The starting design is an antibody Fv that sits against a DUF4242 domain-containing protein from Rhodohalobacter sp. SW132. Its heavy chain (HC) mainly meets the target's loops, while its light chain (LC) rests on a helix.

Starting design: VH: QVQLTESGPGLVAPSQSLSITCTVSGFSLTAYNVHWVRQPPGKGLEWLVVIYMLGRTYYNSALKSRLSISKDNSKSQVFLKMNSLQTDDTAMYYCARMSGPEYWGQGTTLTVSS VL: DIELTQSPATLSVTPGDSVSLSCRASQSVEDYLHWYQQKSHESPRLLIKYASTRVSGIPSRFSGSGSGTDFTLSINSVETEDFGMYFCQQSIQLPRTFGGGTKLEIK

Target: MPIYLPLKQYSNKKVPQNPKIYVMPKFVIERDLPGIHALNERDKKAAALNSYRAAKEIGPEIHWIHSYISKDKSHCVYVADNIDLVRKHADHADAPITNIFEIDYVLEITSSEGA

Predicted structure:
Amino acid sequence: MPIYLPLKQYSNKKVPQNPKIYVMPKFVIERDLPGIHALNERDKKAAALNSYRAAKEIGPEIHWIHSYISKDKSHCVYVADNIDLVRKHADHADAPITNIFEIDYVLEITSSEGA
Amino acid sequence: QVQLTESGPGLVAPSQSLSITCTVSGFSLTAYNVHWVRQPPGKGLEWLVVIYMLGRTYYNSALKSRLSISKDNSKSQVFLKMNSLQTDDTAMYYCARMSGPEYWGQGTTLTVSS
Amino acid sequence: DIELTQSPATLSVTPGDSVSLSCRASQSVEDYLHWYQQKSHESPRLLIKYASTRVSGIPSRFSGSGSGTDFTLSINSVETEDFGMYFCQQSIQLPRTFGGGTKLEIK
Repeated sequence: MPIYLPLKQYSNKKVPQNPKIYVMPKFVIERDLPGIHALNERDKKAAALNSYRAAKEIGPEIHWIHSYISKDKSHCVYVADNIDLVRKHADHADAPITNIFEIDYVLEITSSEGA
Repeated sequence: QVQLTESGPGLVAPSQSLSITCTVSGFSLTAYNVHWVRQPPGKGLEWLVVIYMLGRTYYNSALKSRLSISKDNSKSQVFLKMNSLQTDDTAMYYCARMSGPEYWGQGTTLTVSS
Repeated sequence: DIELTQSPATLSVTPGDSVSLSCRASQSVEDYLHWYQQKSHESPRLLIKYASTRVSGIPSRFSGSGSGTDFTLSINSVETEDFGMYFCQQSIQLPRTFGGGTKLEIK
């Protein structure tokens, strides 16, 4: 469920003659969560609600995008002004961090279009 | 409404074992972690352990050799066990949910005395 | 473990006074510092999270400030229901640790 976030640092009312477009950095939290793949539908909904609530407690400077769930791991994707907000999200969610890293870019089929 | 309730033996002799149950309602143990904290009479709070929604646990290292935590998701119960009790284990024992709105149980008193 | 040192140990005040309670950490906790109130025979009640964010329903006379190692809880115009114990707690690392508390008592 990818969602592009509004540009909060820049007004959408005016565009400077040589604008700098601010795009929020993207981050991934890797979590070791044995058994995560086997959550029933109720518990998946509760986990998603917990992640959403934690982001709302922090404010508009961070957004949970989605999470990839494998057998015993999750890779949770965020856009945020900085990595410290992503760490704070984990604290608000009372959730562990195994690894956290910033995404420089996403390579996909549409990346071959343009230029 | 979210509620946590501790129940335990009240009075225990030294060298025996403690078992305390935290019963929760208004939320699922598969969606929230549960923490245990104790408070000796007239003293401050000491964090003991957390059990995560999927069962992973982290213990206060000072007490790890004597503590164990488990839960039964279907019964909405979390169980704290402590072995080799001494008189300085006398305290109020709390379970708490520390994410989303924070909720604490009312606590249960443990007295370790001969 | 991160030690949290609270001072003073006791504050005796008259209702209407304004007070400040100090919490100092043995190492930086950034803003992962929270304040609790505990009245006699009650569970701790979270007042301030992340150094300065008041929890919903907490009166505006409570405010928090600080970052790193030095933190302050301020109560503007103390009311009779405010007496009790106040604890700081850090959540930057496990184990979570609490300060030893400040007793606020009414003269």

All structures and binding effects here are computed estimates, and none has been tested by experiment. Numbering is sequential along each chain, and residues without an HC or LC label belong to the target.

HC Asn33, HC His35 and LC Arg96 converge on the target's Asp94. To one side, CDR-H2 covers Leu33, Ile36 and Pro96. To the other, LC loops meet the helical residues Lys88, Asp91 and His92. Each mutant is built on and compared with the best design so far, called the template.

The first mutant is HC R56K/S99D. HC Arg56 hydrogen-bonds to the Asp32 backbone, and HC Ser99 lies against Asp94. In this model, the pair appears to leave the binder worse at binding the target. No reliable pose emerges, though a new carboxylate beside Asp94 would plausibly be repelled.

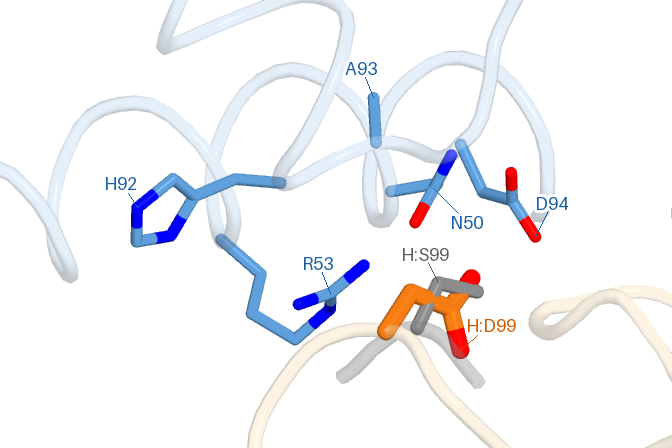
HC S99D near target His92, Ala93 and Asp94, with the old side chain gray, the new one orange and target residues blue. Only one of the repeated predictions is pictured each time, with dashes for its possible hydrogen bonds; the text counts only contacts that most of the models share.

Let's talk about HC N33S/L54R. HC Asn33 hydrogen-bonds to the side chain and backbone of Asp94, while HC Leu54 rests on Leu33 and Ile36. The mutant is predicted to hurt binding. Its placement is uncertain, but serine may fall short of Asp94, and arginine probably suits a hydrophobic patch poorly.

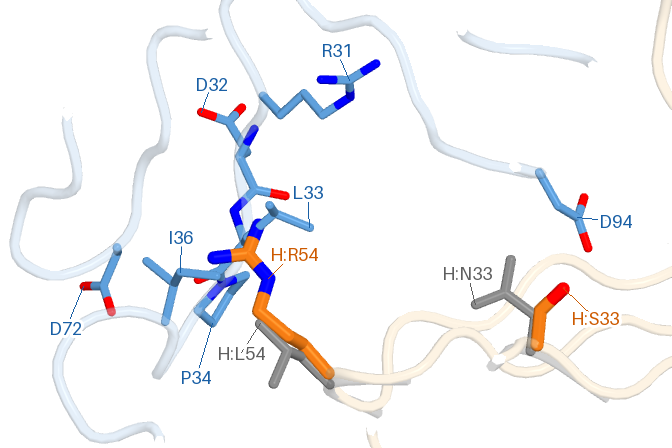
HC N33S/L54R laid onto the template's pose, with target Leu33, Ile36 and Asp94.

Next comes HC Y32F/L54F with LC S91R. HC Tyr32 grazes Asn50, HC Leu54 covers Leu33 and Ile36, and LC Ser91 hydrogen-bonds to target Asp91. Predicted outcome: a more stable complex, so this becomes the template. LC Arg91 now presses against Asp91 in a salt bridge. HC Phe32 still only grazes Asn50, HC Phe54 touches Leu33, and LC Tyr32 loses its bond to the Lys88 backbone. The salt bridge is the likeliest benefit, although no edit is isolated.

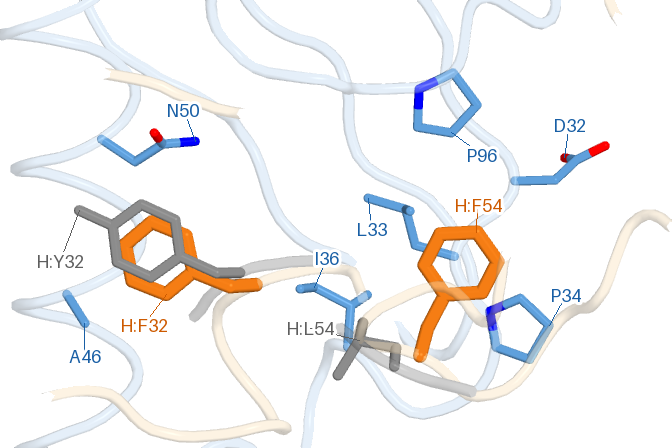
HC Y32F/L54F with target Leu33, Ile36 and Asn50.

HC A31L/H35L replaces an alanine that brushes Asp43 and Ala46 and a histidine that hydrogen-bonds to Asp94. In this model, it appears to leave the binder far worse at binding. The complex has no dependable arrangement. Leucine cannot hydrogen-bond, so at HC position 35 it may cover Asp94 while depriving that charge of a partner.

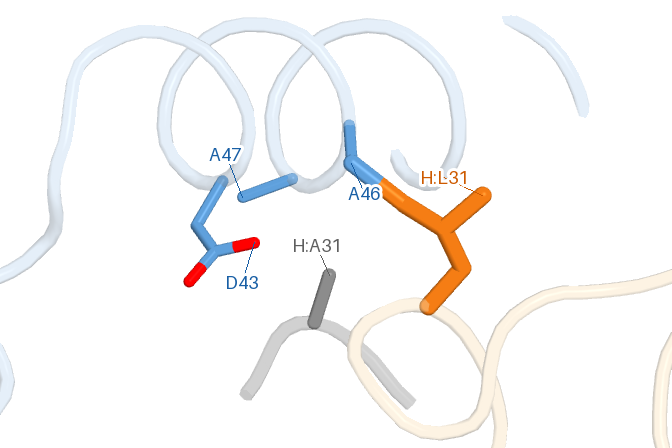
HC A31L with target Asp43, Ala46 and Ala47.

Let's talk about HC G100Y with LC Y50F. HC Gly100 scarcely reaches Glu57 and His92. LC Tyr50 lies across Lys88, Asp91 and His92, hydrogen-bonding to Asp91 and His92. The pair is predicted to help binding greatly and becomes the template. HC Tyr100 now leans on Glu57 and His92, with a backbone-to-backbone bond to the latter. LC Phe50 keeps the packing without the hydroxyl's bonds, and LC Lys49 gains a hydrogen bond to His92. Filling the space beside CDR-H3 plausibly outweighs the lost bonds, but the edits share the credit.

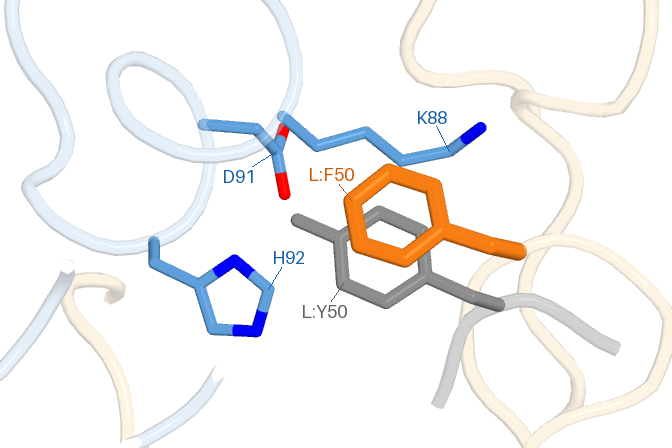
LC Y50F with target Lys88, Asp91 and His92.

HC R56Q with LC V55E changes the arginine bonded to the Asp32 backbone and a valine with no lasting target contact. Predicted outcome: a less stable complex. HC Gln56 shifts to Pro34 and bonds to its backbone, while LC Glu55 lands near Glu57. Either the lost Asp32 bond or repulsion between the glutamates could be responsible.

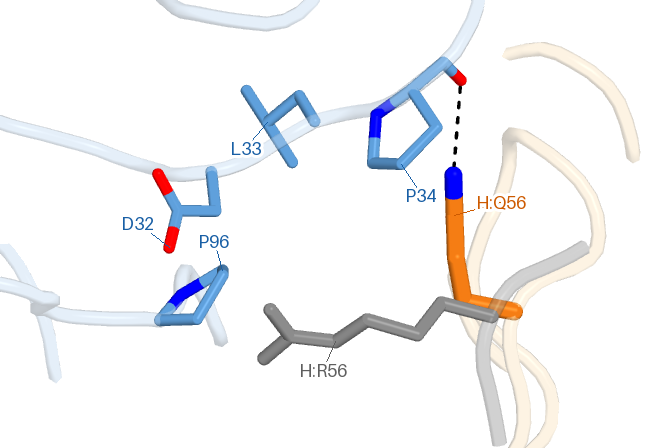
HC R56Q with target Asp32 and Pro34.

HC R56Q with LC R91S alters the same Asp32 contact along with the arginine that pairs with Asp91. In this model, the mutant appears to leave the binder far worse at binding. No trustworthy pose is found. Since the previous mutant shares HC R56Q and suffers less, the template probably depends on LC Arg91.

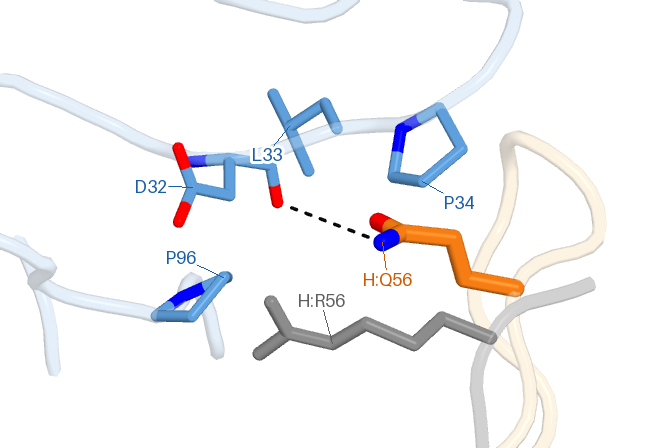
HC R56Q with target Asp32, Leu33, Pro34 and Pro96.

Let's talk about HC R56S/S99N with LC K49R. HC Arg56 holds the Asp32 backbone, HC Ser99 now rests on Ala93, and the framework residue LC Lys49 salt-bridges Glu57 and hydrogen-bonds to His92. The combination is expected to hurt binding. HC Asn99 gains bonds to Asn50 and the Ala93 backbone, but HC Ser56 merely skims Pro34, and LC Arg49 keeps His92 while losing Glu57. The losses seem to outweigh the gains. Notice that conserving a charge need not conserve its salt bridge.

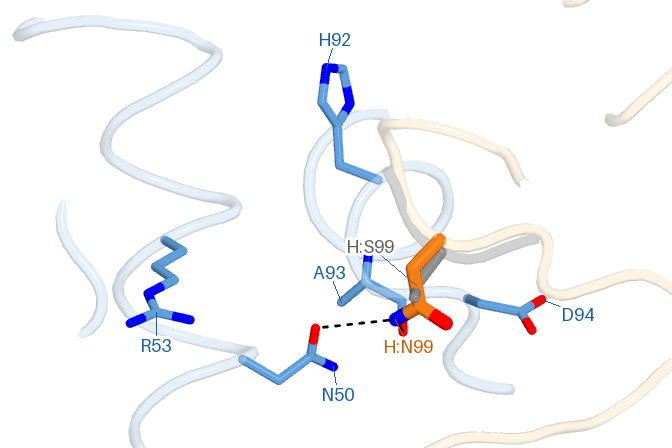
HC S99N with target Asn50, Ala93 and Asp94.

HC S99D with LC Y32N/F50G changes the serine on Ala93 and both rings on the helix. LC Tyr32 bonds to Asp84 and lies against Arg87 and Lys88, and LC Phe50 covers Lys88, Asp91 and His92. Predicted outcome: a much less stable complex. The new contacts cannot be read with confidence. Stripping away aromatic surface and again putting an acid near Asp94 are both plausible causes.

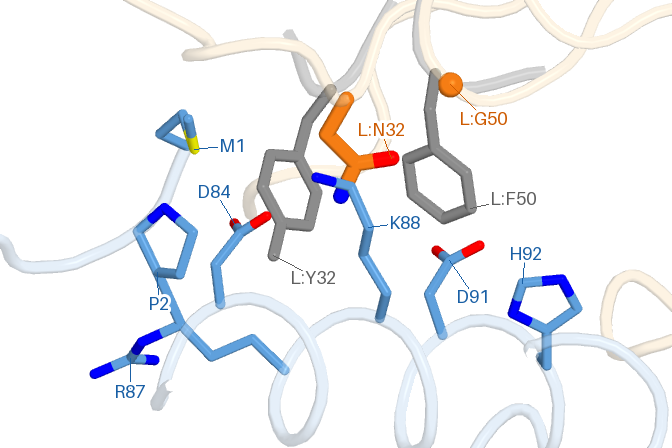
LC Y32N/F50G laid onto the template's pose, with target Asp84, Arg87, Lys88, Asp91 and His92.

HC Y52L with LC Y32L/F50P replaces those same rings on the helix, plus the tyrosine resting on Pro96. In this model, it appears to leave the binder worse at binding. HC Leu52 loses steady contact, LC Leu32 touches Arg87 and Asp91 without bonding to Asp84, and LC Pro50 retains Lys88 and His92. LC His34 and LC Arg91 gain hydrogen bonds to Asp91, but these apparently cannot make up for the broad aromatic faces.

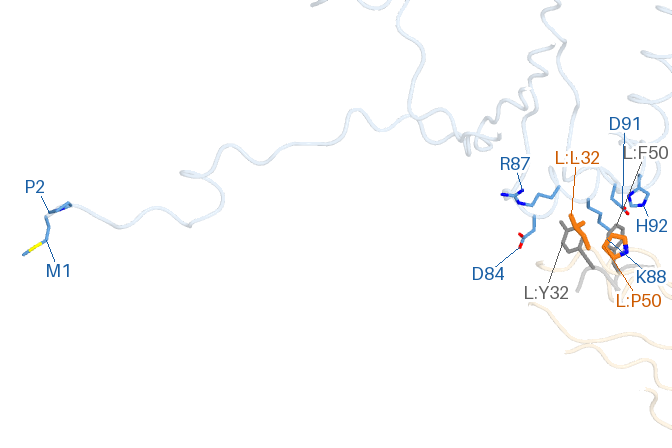
LC Y32L/F50P with target Arg87, Lys88, Asp91 and His92.

Let's talk about HC F54L/E102L. In the current template, HC Phe54 touches Leu33, Ile36 and Leu39, while HC Glu102 has no persistent target contact. The pair is predicted to help binding and becomes the template. The restored HC Leu54 fits against Leu33, Gly35 and Ile36, and HC Leu102 also stays off the target. The contacts do not clearly explain the gain. Leucine may fit the patch better, or removing a negative charge may help against this acid-rich site.

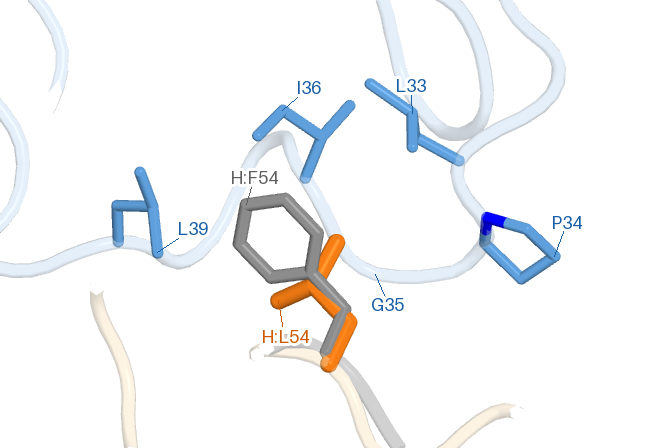
HC F54L with target Leu33, Gly35, Ile36 and Leu39.

LC Y32K/K49I replaces the tyrosine on Asp84, Arg87 and Lys88 and the lysine that engages Glu57 and His92. Predicted outcome: a strongly destabilized complex. LC Lys32 forms a salt bridge with Asp84 but gives up the ring's packing, and LC Ile49 hardly reaches His92. The new charge pair seems a poor exchange for that packing and the link to Glu57.

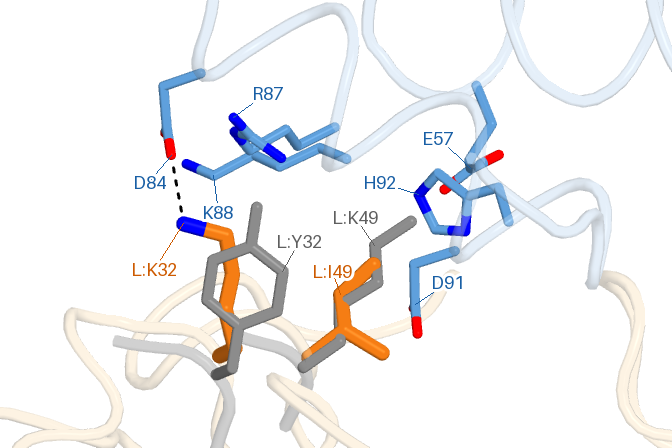
LC Y32K/K49I with target Glu57, Asp84, Arg87, Lys88 and His92.

HC T30L/Y100M changes a threonine hydrogen-bonded to Asp43 and the tyrosine on Glu57 and His92. In this model, it appears to leave the binder worse at binding. HC Leu30 touches Asp43 without bonding. HC Met100 keeps the His92 contacts, including the backbone bond, but neither it nor LC Lys49 packs against Glu57, and LC Tyr32 loses its Asp84 bond. Thinner coverage of Glu57 and the lost polar contacts may both contribute.

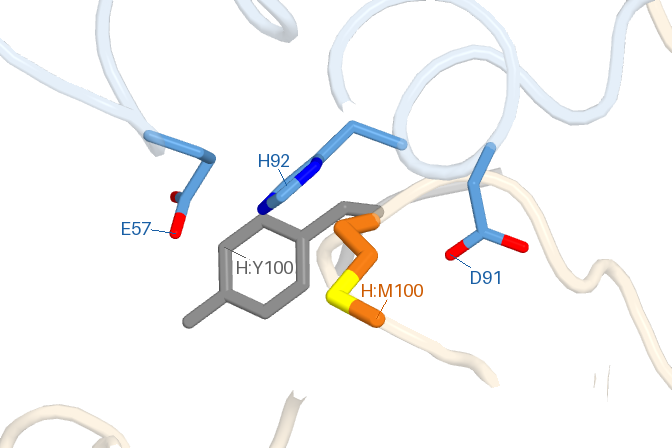
HC Y100M with target Glu57, Asp91 and His92.

Let's talk about HC Y100Q with LC F50Y. The old HC ring covers Glu57 and His92, and the old LC ring covers Lys88, Asp91 and His92. The pair is predicted to hurt binding. LC Tyr50 regains its bonds to Asp91 and His92, while HC Gln100, like methionine, holds His92 and loses Glu57. This recurring loss suggests that the reach of HC Tyr100 matters, though a cost from the restored hydroxyl cannot be excluded.

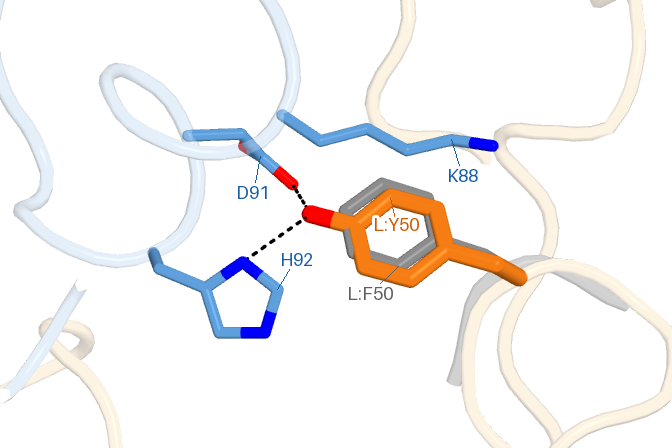
LC F50Y with target Lys88, Asp91 and His92.

LC F50M/R91I replaces the ring over Lys88, Asp91 and His92 and the arginine paired with Asp91. Predicted outcome: a far less stable complex. The model cannot place this mutant reliably. Both mutants that remove LC Arg91 fare very poorly, which supports a role for its salt bridge, although each carries another edit.

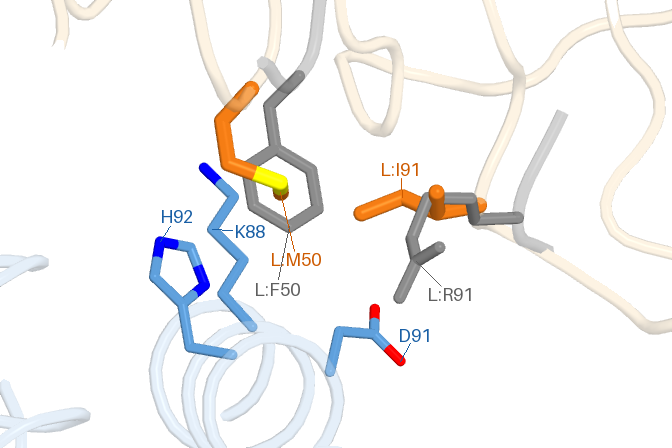
LC F50M/R91I with target Lys88, Asp91 and His92.

HC T30H/S99H changes the threonine bonded to Asp43 and the serine on Ala93. In this model, it appears to leave the binder about as good at binding as before, and the template stays. HC His30 touches Asp43 without a hydrogen bond. HC His99 nestles against Asn50, Ala93 and Asp94, bonding to Asn50 and the Ala93 backbone. A gain may offset a loss, or neither edit may matter much.

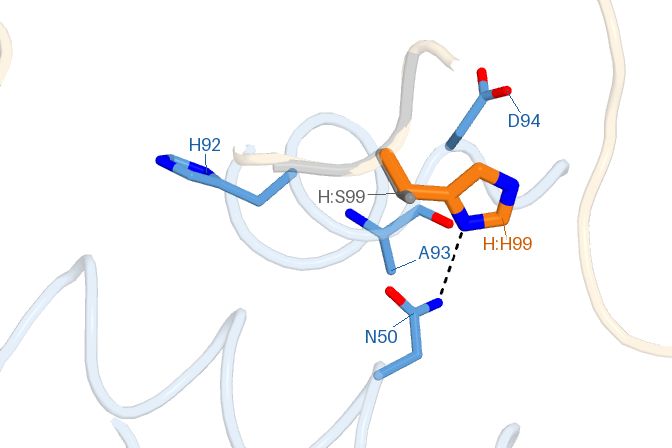
HC S99H with target Asn50, Ala93 and Asp94.

The best design overall carries HC Y32F/G100Y/E102L and LC Y50F/S91R, with HC position 54 back at its original leucine. It is predicted to bind far better than the start, through a confidently modelled interface.

Final design: VH: QVQLTESGPGLVAPSQSLSITCTVSGFSLTAFNVHWVRQPPGKGLEWLVVIYMLGRTYYNSALKSRLSISKDNSKSQVFLKMNSLQTDDTAMYYCARMSYPLYWGQGTTLTVSS VL: DIELTQSPATLSVTPGDSVSLSCRASQSVEDYLHWYQQKSHESPRLLIKFASTRVSGIPSRFSGSGSGTDFTLSINSVETEDFGMYFCQQRIQLPRTFGGGTKLEIK

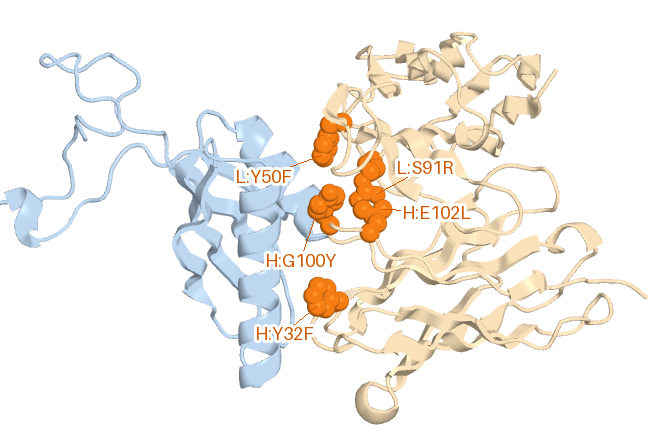
The whole final complex, with the target pale blue, the binder pale orange and side chains that differ from the start as orange spheres.

The predictions favor a binder that gives this target's acids suitable partners: LC Arg91 for Asp91, LC Lys49 for Glu57, and the hydrogen-bonding HC Asn33 and HC His35 for Asp94. They also favor aromatic faces, with LC Tyr32 and LC Phe50 along the helix, HC Tyr100 spanning Glu57 and His92, and HC Tyr52 on Pro96. HC position 54 suits a hydrophobic side chain against Leu33 and Ile36, and HC position 56 does best with arginine reaching the Asp32 backbone.

The same predictions argue against acids at HC position 99 or LC position 55, against shrinking the interface rings, and against swapping the acids' polar partners for aliphatic side chains. Because every mutant combines edits, each of these single-position preferences remains an inference.